# Reshaping a nanobody against a DUF4469 protein

Our target was the DUF4469 domain-containing protein from an Anaerolineales bacterium: MPIYYALFENNLTSDPDDYMAMVQPIGAADLDAIIERMIQQGSTVTKADTVSVLEDYFTTIENMLLEGMNVNTPMANFGTSIKGVFNGRTDSFNASRHQISATISPGTRLRNAIAQRAQPSKQEASKPTPNPLEYIDISSGTRNGILTPGSMGQIVGHRLKFKADDSNQGIFFIAANGTETRVTVIGRNMPADLMFMVPTGLNTGNYILEVRAAFASEDIRKGTLAAKLTVS

Our starting binder was this nanobody, numbered sequentially like the target: QVQLVESGGGLVQAGGSLRLSCAASGSISSANPMGWYRQAPGKQRELVAAIFDNGTPYYADSVKGRFTLSRDNAKNTVYLQMNSLKPEDTAVYYCNVFTDKPYWGQGTQVTVSS

Nothing here was measured experimentally; all structures and binding effects were computational predictions.

## 1. A31H/A50V

The first candidate enlarged two binder alanines. Ala31, in CDR1, made a backbone hydrogen bond to target Arg188, while Ala50, in CDR2, just grazed target Met152.

The candidate ranked better and became the working design. Val50 settled against Met152, but His31 gave up the hydrogen bond. Elsewhere, binder Tyr58 reached target Val185, and binder Leu47 left target Ser151. Added hydrophobic contact may have outweighed the losses, though neither mutation was tested alone.

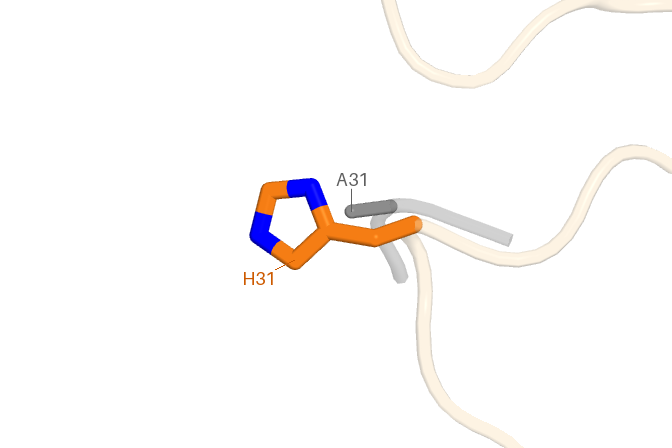
A31H, with the old side chain gray and the new one orange; target residues, blue in these close-ups, were too distant to draw. Each close-up shows one of several predicted models, with close polar atoms joined by dashes; the text follows the consensus of the predictions, so the two can differ.

## 2. F52H/F98Y

Next, two binder rings became more polar. Phe52 in CDR2 lay on target Met152, Gly187 and Met197, and Phe98 in CDR3 on target Ile138, Gln154 and Met195.

The result was a large predicted loss. The candidate could not be placed reliably, leaving no new contacts to inspect. Perhaps polar rings suited these mostly greasy patches poorly.

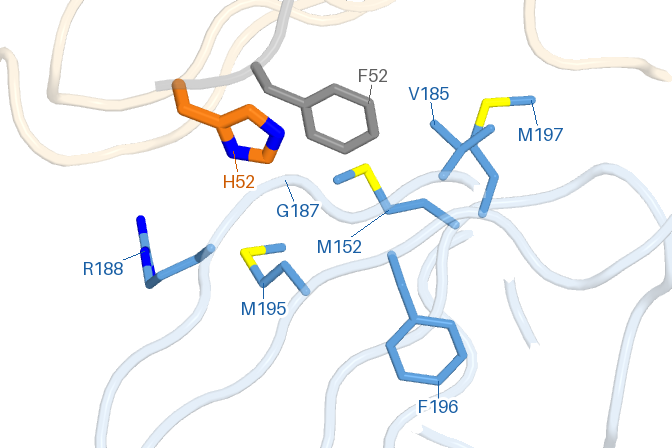
F52H among target residues including Met152, Gly187, Met195 and Met197.

## 3. D53T/D100Y

Here the binder shed two negative charges. Asp53 in CDR2 formed a salt bridge with target Arg188, and Asp100 in CDR3 brushed target Arg143.

This pair ranked far worse, with no dependable binding geometry. Threonine could not have kept the salt bridge, but the bulky tyrosine might equally have been responsible.

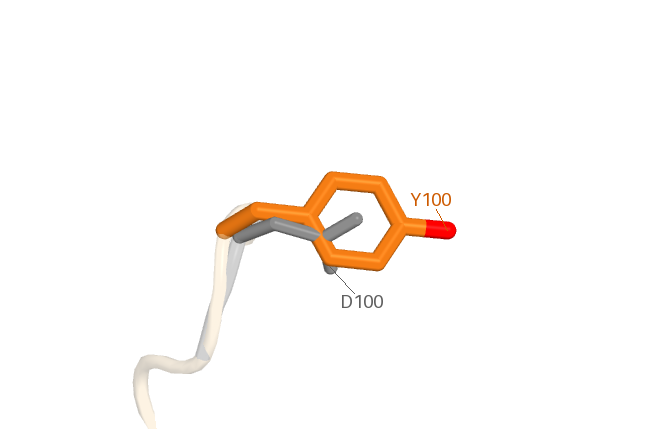
D100Y laid onto the earlier pose, with no target residue near enough to show.

## 4. F52Y/N54S/Y58F

These mutations all fell in CDR2. On the target, Phe52 covered Met152, Gly187 and Met197; Asn54 skimmed Ile186 and Gly187; and Tyr58 rested on Val185 and Met197.

By the score, the candidate was far inferior, and its position on the target was uncertain. Burying a new hydroxyl at position 52 may have been costly, although the other mutations could not be cleared of blame.

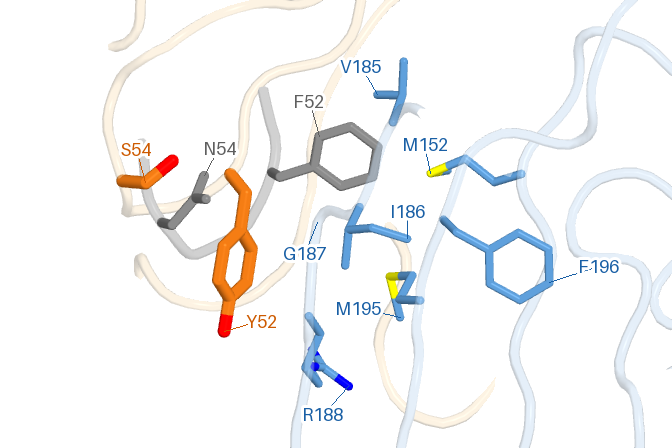
F52Y/N54S overlaid on the earlier pose, near target Met152, Ile186, Gly187 and Arg188.

## 5. P33L/D53S

Binder Pro33, in CDR1, sat against target Met195. It became leucine, while binder Asp53, the salt-bridge partner of target Arg188, became serine.

The modelled interaction got much weaker, and no trustworthy complex emerged. Losing proline's rigidity, losing the charge, or both could have accounted for that. The first candidate remained our working design.

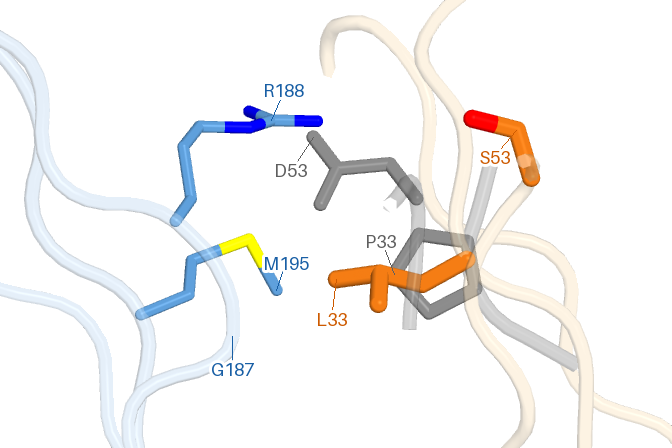
P33L/D53S with target Gly187, Arg188 and Met195.

## 6. H31A/D100G

This candidate returned CDR1 position 31 to alanine and removed the side chain at CDR3 position 100. His31 had only glancing contact with target Arg188, as did Asp100 with target Arg143.

Together they brought a predicted gain, and both were carried forward. Ala31 recovered its backbone hydrogen bond to Arg188. Gly100 had no consistent partner, but binder Pro102 picked up target Ser139. The restored bond or a more pliable CDR3 could have helped.

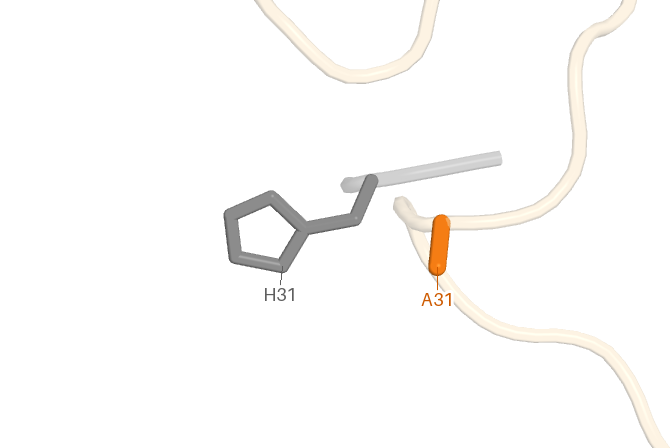
H31A, with no target residue within drawing distance.

## 7. A31S/Y58S/F98R

Now each CDR received a polar side chain. Ala31 held the backbone bond to target Arg188, Tyr58 leaned on target Val185 and Met197, and Phe98 lay against target Ile136 and Ile138.

The combination ranked far worse and yielded no credible arrangement of the two proteins. A charged arginine beside two isoleucines was one plausible cause, and lost packing at position 58 was another.

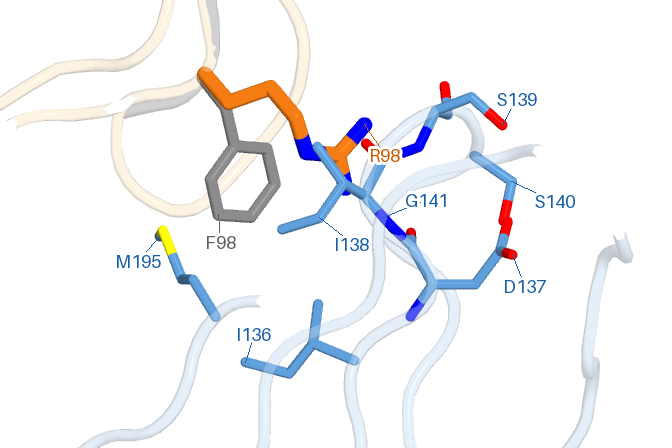
F98R placed on the earlier pose, near target Ile136, Ile138 and Met195.

## 8. F98I/P102S

Both mutations were in CDR3, where Phe98 met target Ile136 and Ile138, and Pro102 lay along the target loop of Ser139, Ser140 and Gly141.

The ranking was essentially unchanged, so the working design stayed. Yet the nanobody had shifted: Ile98 contacted Ile138 and Met195, while Ser102 only brushed Ile138. Binder Tyr37 gained target Ile138, binder Phe52 gained target Val185, and binder Gly100 formed a backbone hydrogen bond to target Gln154.

In exchange, the hydrogen bond and salt bridge to target Arg188 disappeared, as did binder Tyr58's contact with target Met197. Apparently these changes roughly cancelled.

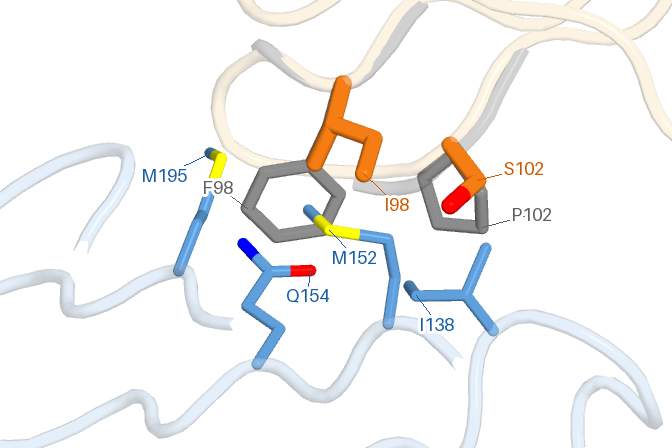
F98I/P102S with target Ile138, Met152, Gln154 and Met195, the old binder laid onto the new pose.

## 9. Y58I

A single mutation replaced Tyr58, the CDR2 ring resting on target Val185 and Met197, with a branched aliphatic side chain.

The modelled interaction became much stronger, giving us a new working design. Ile58 kept both partners and added target Met152. Its neighbours rearranged: binder Leu47 gained Met152, binder Pro33 and Val50 lost it, and binder Phe52 left Met197. Here the credit belonged to one mutation, probably because compact, nonpolar isoleucine fitted this methionine-rich surface better than tyrosine.

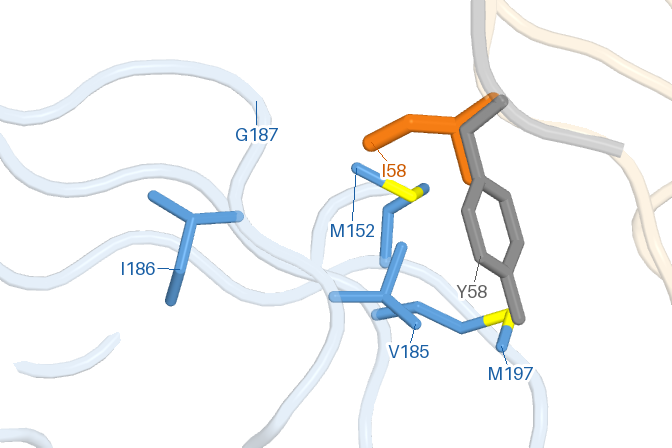
Y58I near target Met152, Val185 and Met197, with the old binder superimposed on the new pose.

## 10. F52L/P102A

By now, Phe52 in CDR2 covered target Met152, Gly187 and Met195, and Pro102 in CDR3 still followed target Ser139 through Gly141. Each became a smaller nonpolar residue.

A large predicted loss followed, without a reliable model of the complex. Hydrophobicity alone seemed insufficient; the flat phenyl ring, the rigid proline, or both may have been needed.

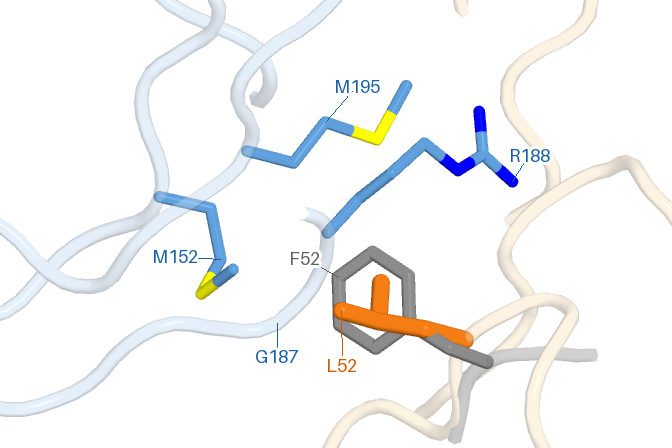
F52L set onto the earlier pose beside target Met152, Gly187, Arg188 and Met195.

## 11. T56V/P57A/T99D

What about binder residues with no lasting target contact? Thr56 and Pro57 in CDR2 and Thr99 in CDR3 all fitted that description.

This candidate was superior by the score, and all three mutations were kept. Val56 lightly touched target Ile186 and Gly187, while Ala57 and Asp99 still had no regular partners. Binder Val50 regained target Met152, and binder Ile58 reached Gly187. CDR2 may have seated itself more snugly, but the contacts did not single out a responsible mutation.

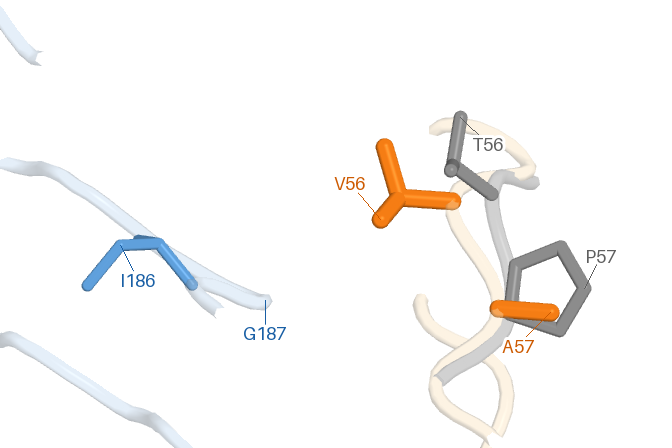
T56V/P57A beside target Ile186 and Gly187, with the old binder overlaid on the new pose.

## 12. G100I

In the working design, Gly100 of CDR3 now made a backbone hydrogen bond to target Arg143. This mutation gave it a branched side chain.

The candidate ranked far worse. Ile100 preserved the hydrogen bond, but binder Phe98 lost its contact with target Met195. That alone hardly explained so large a drop; possibly isoleucine restricted a loop shape that glycine allowed.

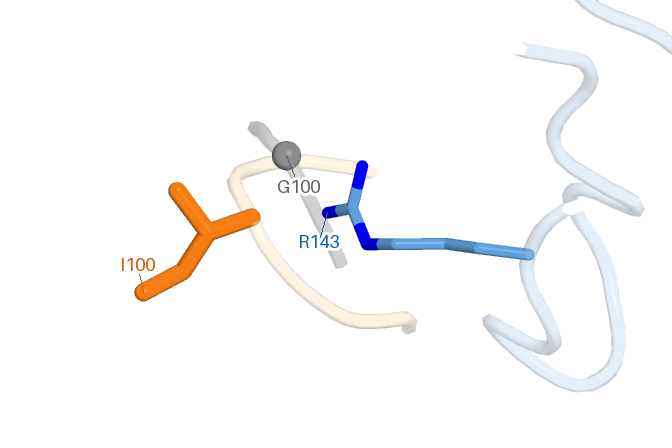
G100I with target Arg143.

## 13. I58T/P102I

Ile58 in CDR2, nestled among target Met152, Val185, Gly187 and Met197, became threonine. Pro102 in CDR3, alongside target Ser139 through Gly141, became isoleucine.

The modelled interaction weakened sharply. The nanobody moved, with Thr58 retaining only Met197 and Ile102 meeting target Ile138 and Ser139. Binder Pro33 gained Met152, and binder Phe52 gained target Phe196 and Met197. In the framework, however, Tyr37 lost Ser139, and Leu47 lost target Ser151 and Met152. The smaller, polar threonine probably filled the patch poorly, although replacing the proline could also have driven the shift.

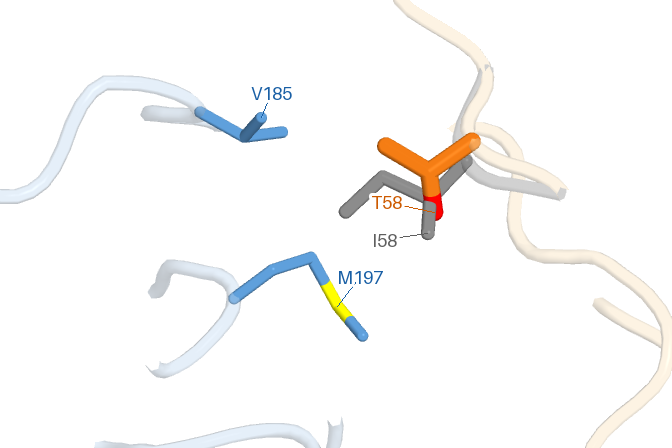
I58T with target Val185 and Met197, the old binder aligned to the new pose.

## 14. K101R

Lys101 in CDR3 had no persistent contact with the target, and arginine preserved its positive charge.

By the score, the two designs were about level, and lysine was retained. Arg101 found no stable partner either, which likely explained the indifference.

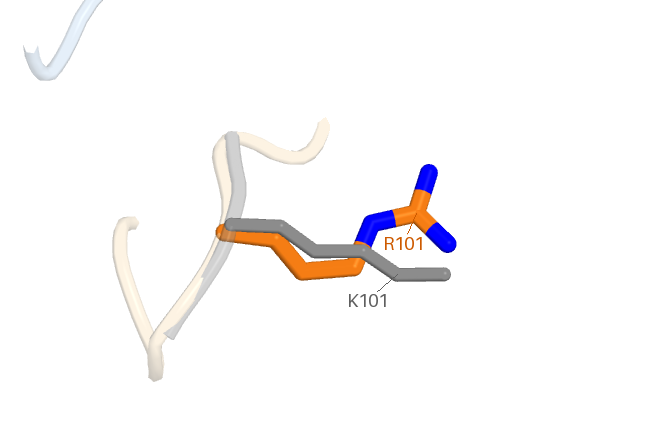
K101R, with no target residue close enough to appear.

## What the predictions favored

The best design was candidate 11, which carried A50V/T56V/P57A/Y58I/T99D/D100G, ranked far better than the start and had a confidently predicted interface: QVQLVESGGGLVQAGGSLRLSCAASGSISSANPMGWYRQAPGKQRELVAVIFDNGVAIYADSVKGRFTLSRDNAKNTVYLQMNSLKPEDTAVYYCNVFDGKPYWGQGTQVTVSS

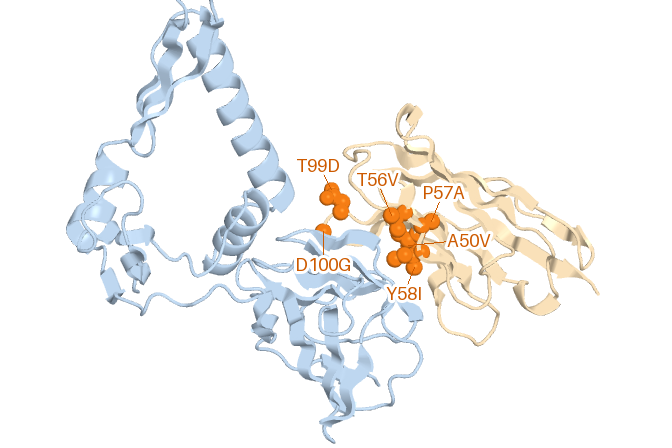
The whole final complex, with the target pale blue, the binder pale orange and side chains that differ from the start as orange spheres.

Above all, the predictions favored well-fitted nonpolar side chains over target Met152, Val185, Gly187, Met195 and Met197. Binder Ile58 had the clearest support, and Pro33, Leu47, Val50 and Phe52 completed that surface. Beside it, hydrophobic Phe98 covered target Ile136, Ile138 and Met195, while binder Tyr37, Pro102 and Trp104 met the target loop around Ser139.

Small residues were favored at binder positions 31 and 100, where backbone hydrogen bonds engaged target Arg188 and Arg143. Binder Asp53 was retained, although its salt bridge was not among the final contacts.

The clearest thing to avoid was isoleucine at position 100. Every candidate that replaced Phe52, Asp53 or Pro33, put a small polar residue at 58, or made position 98 more polar also suffered a large predicted loss. Those mutations always came in combinations, so the evidence against each one was less certain.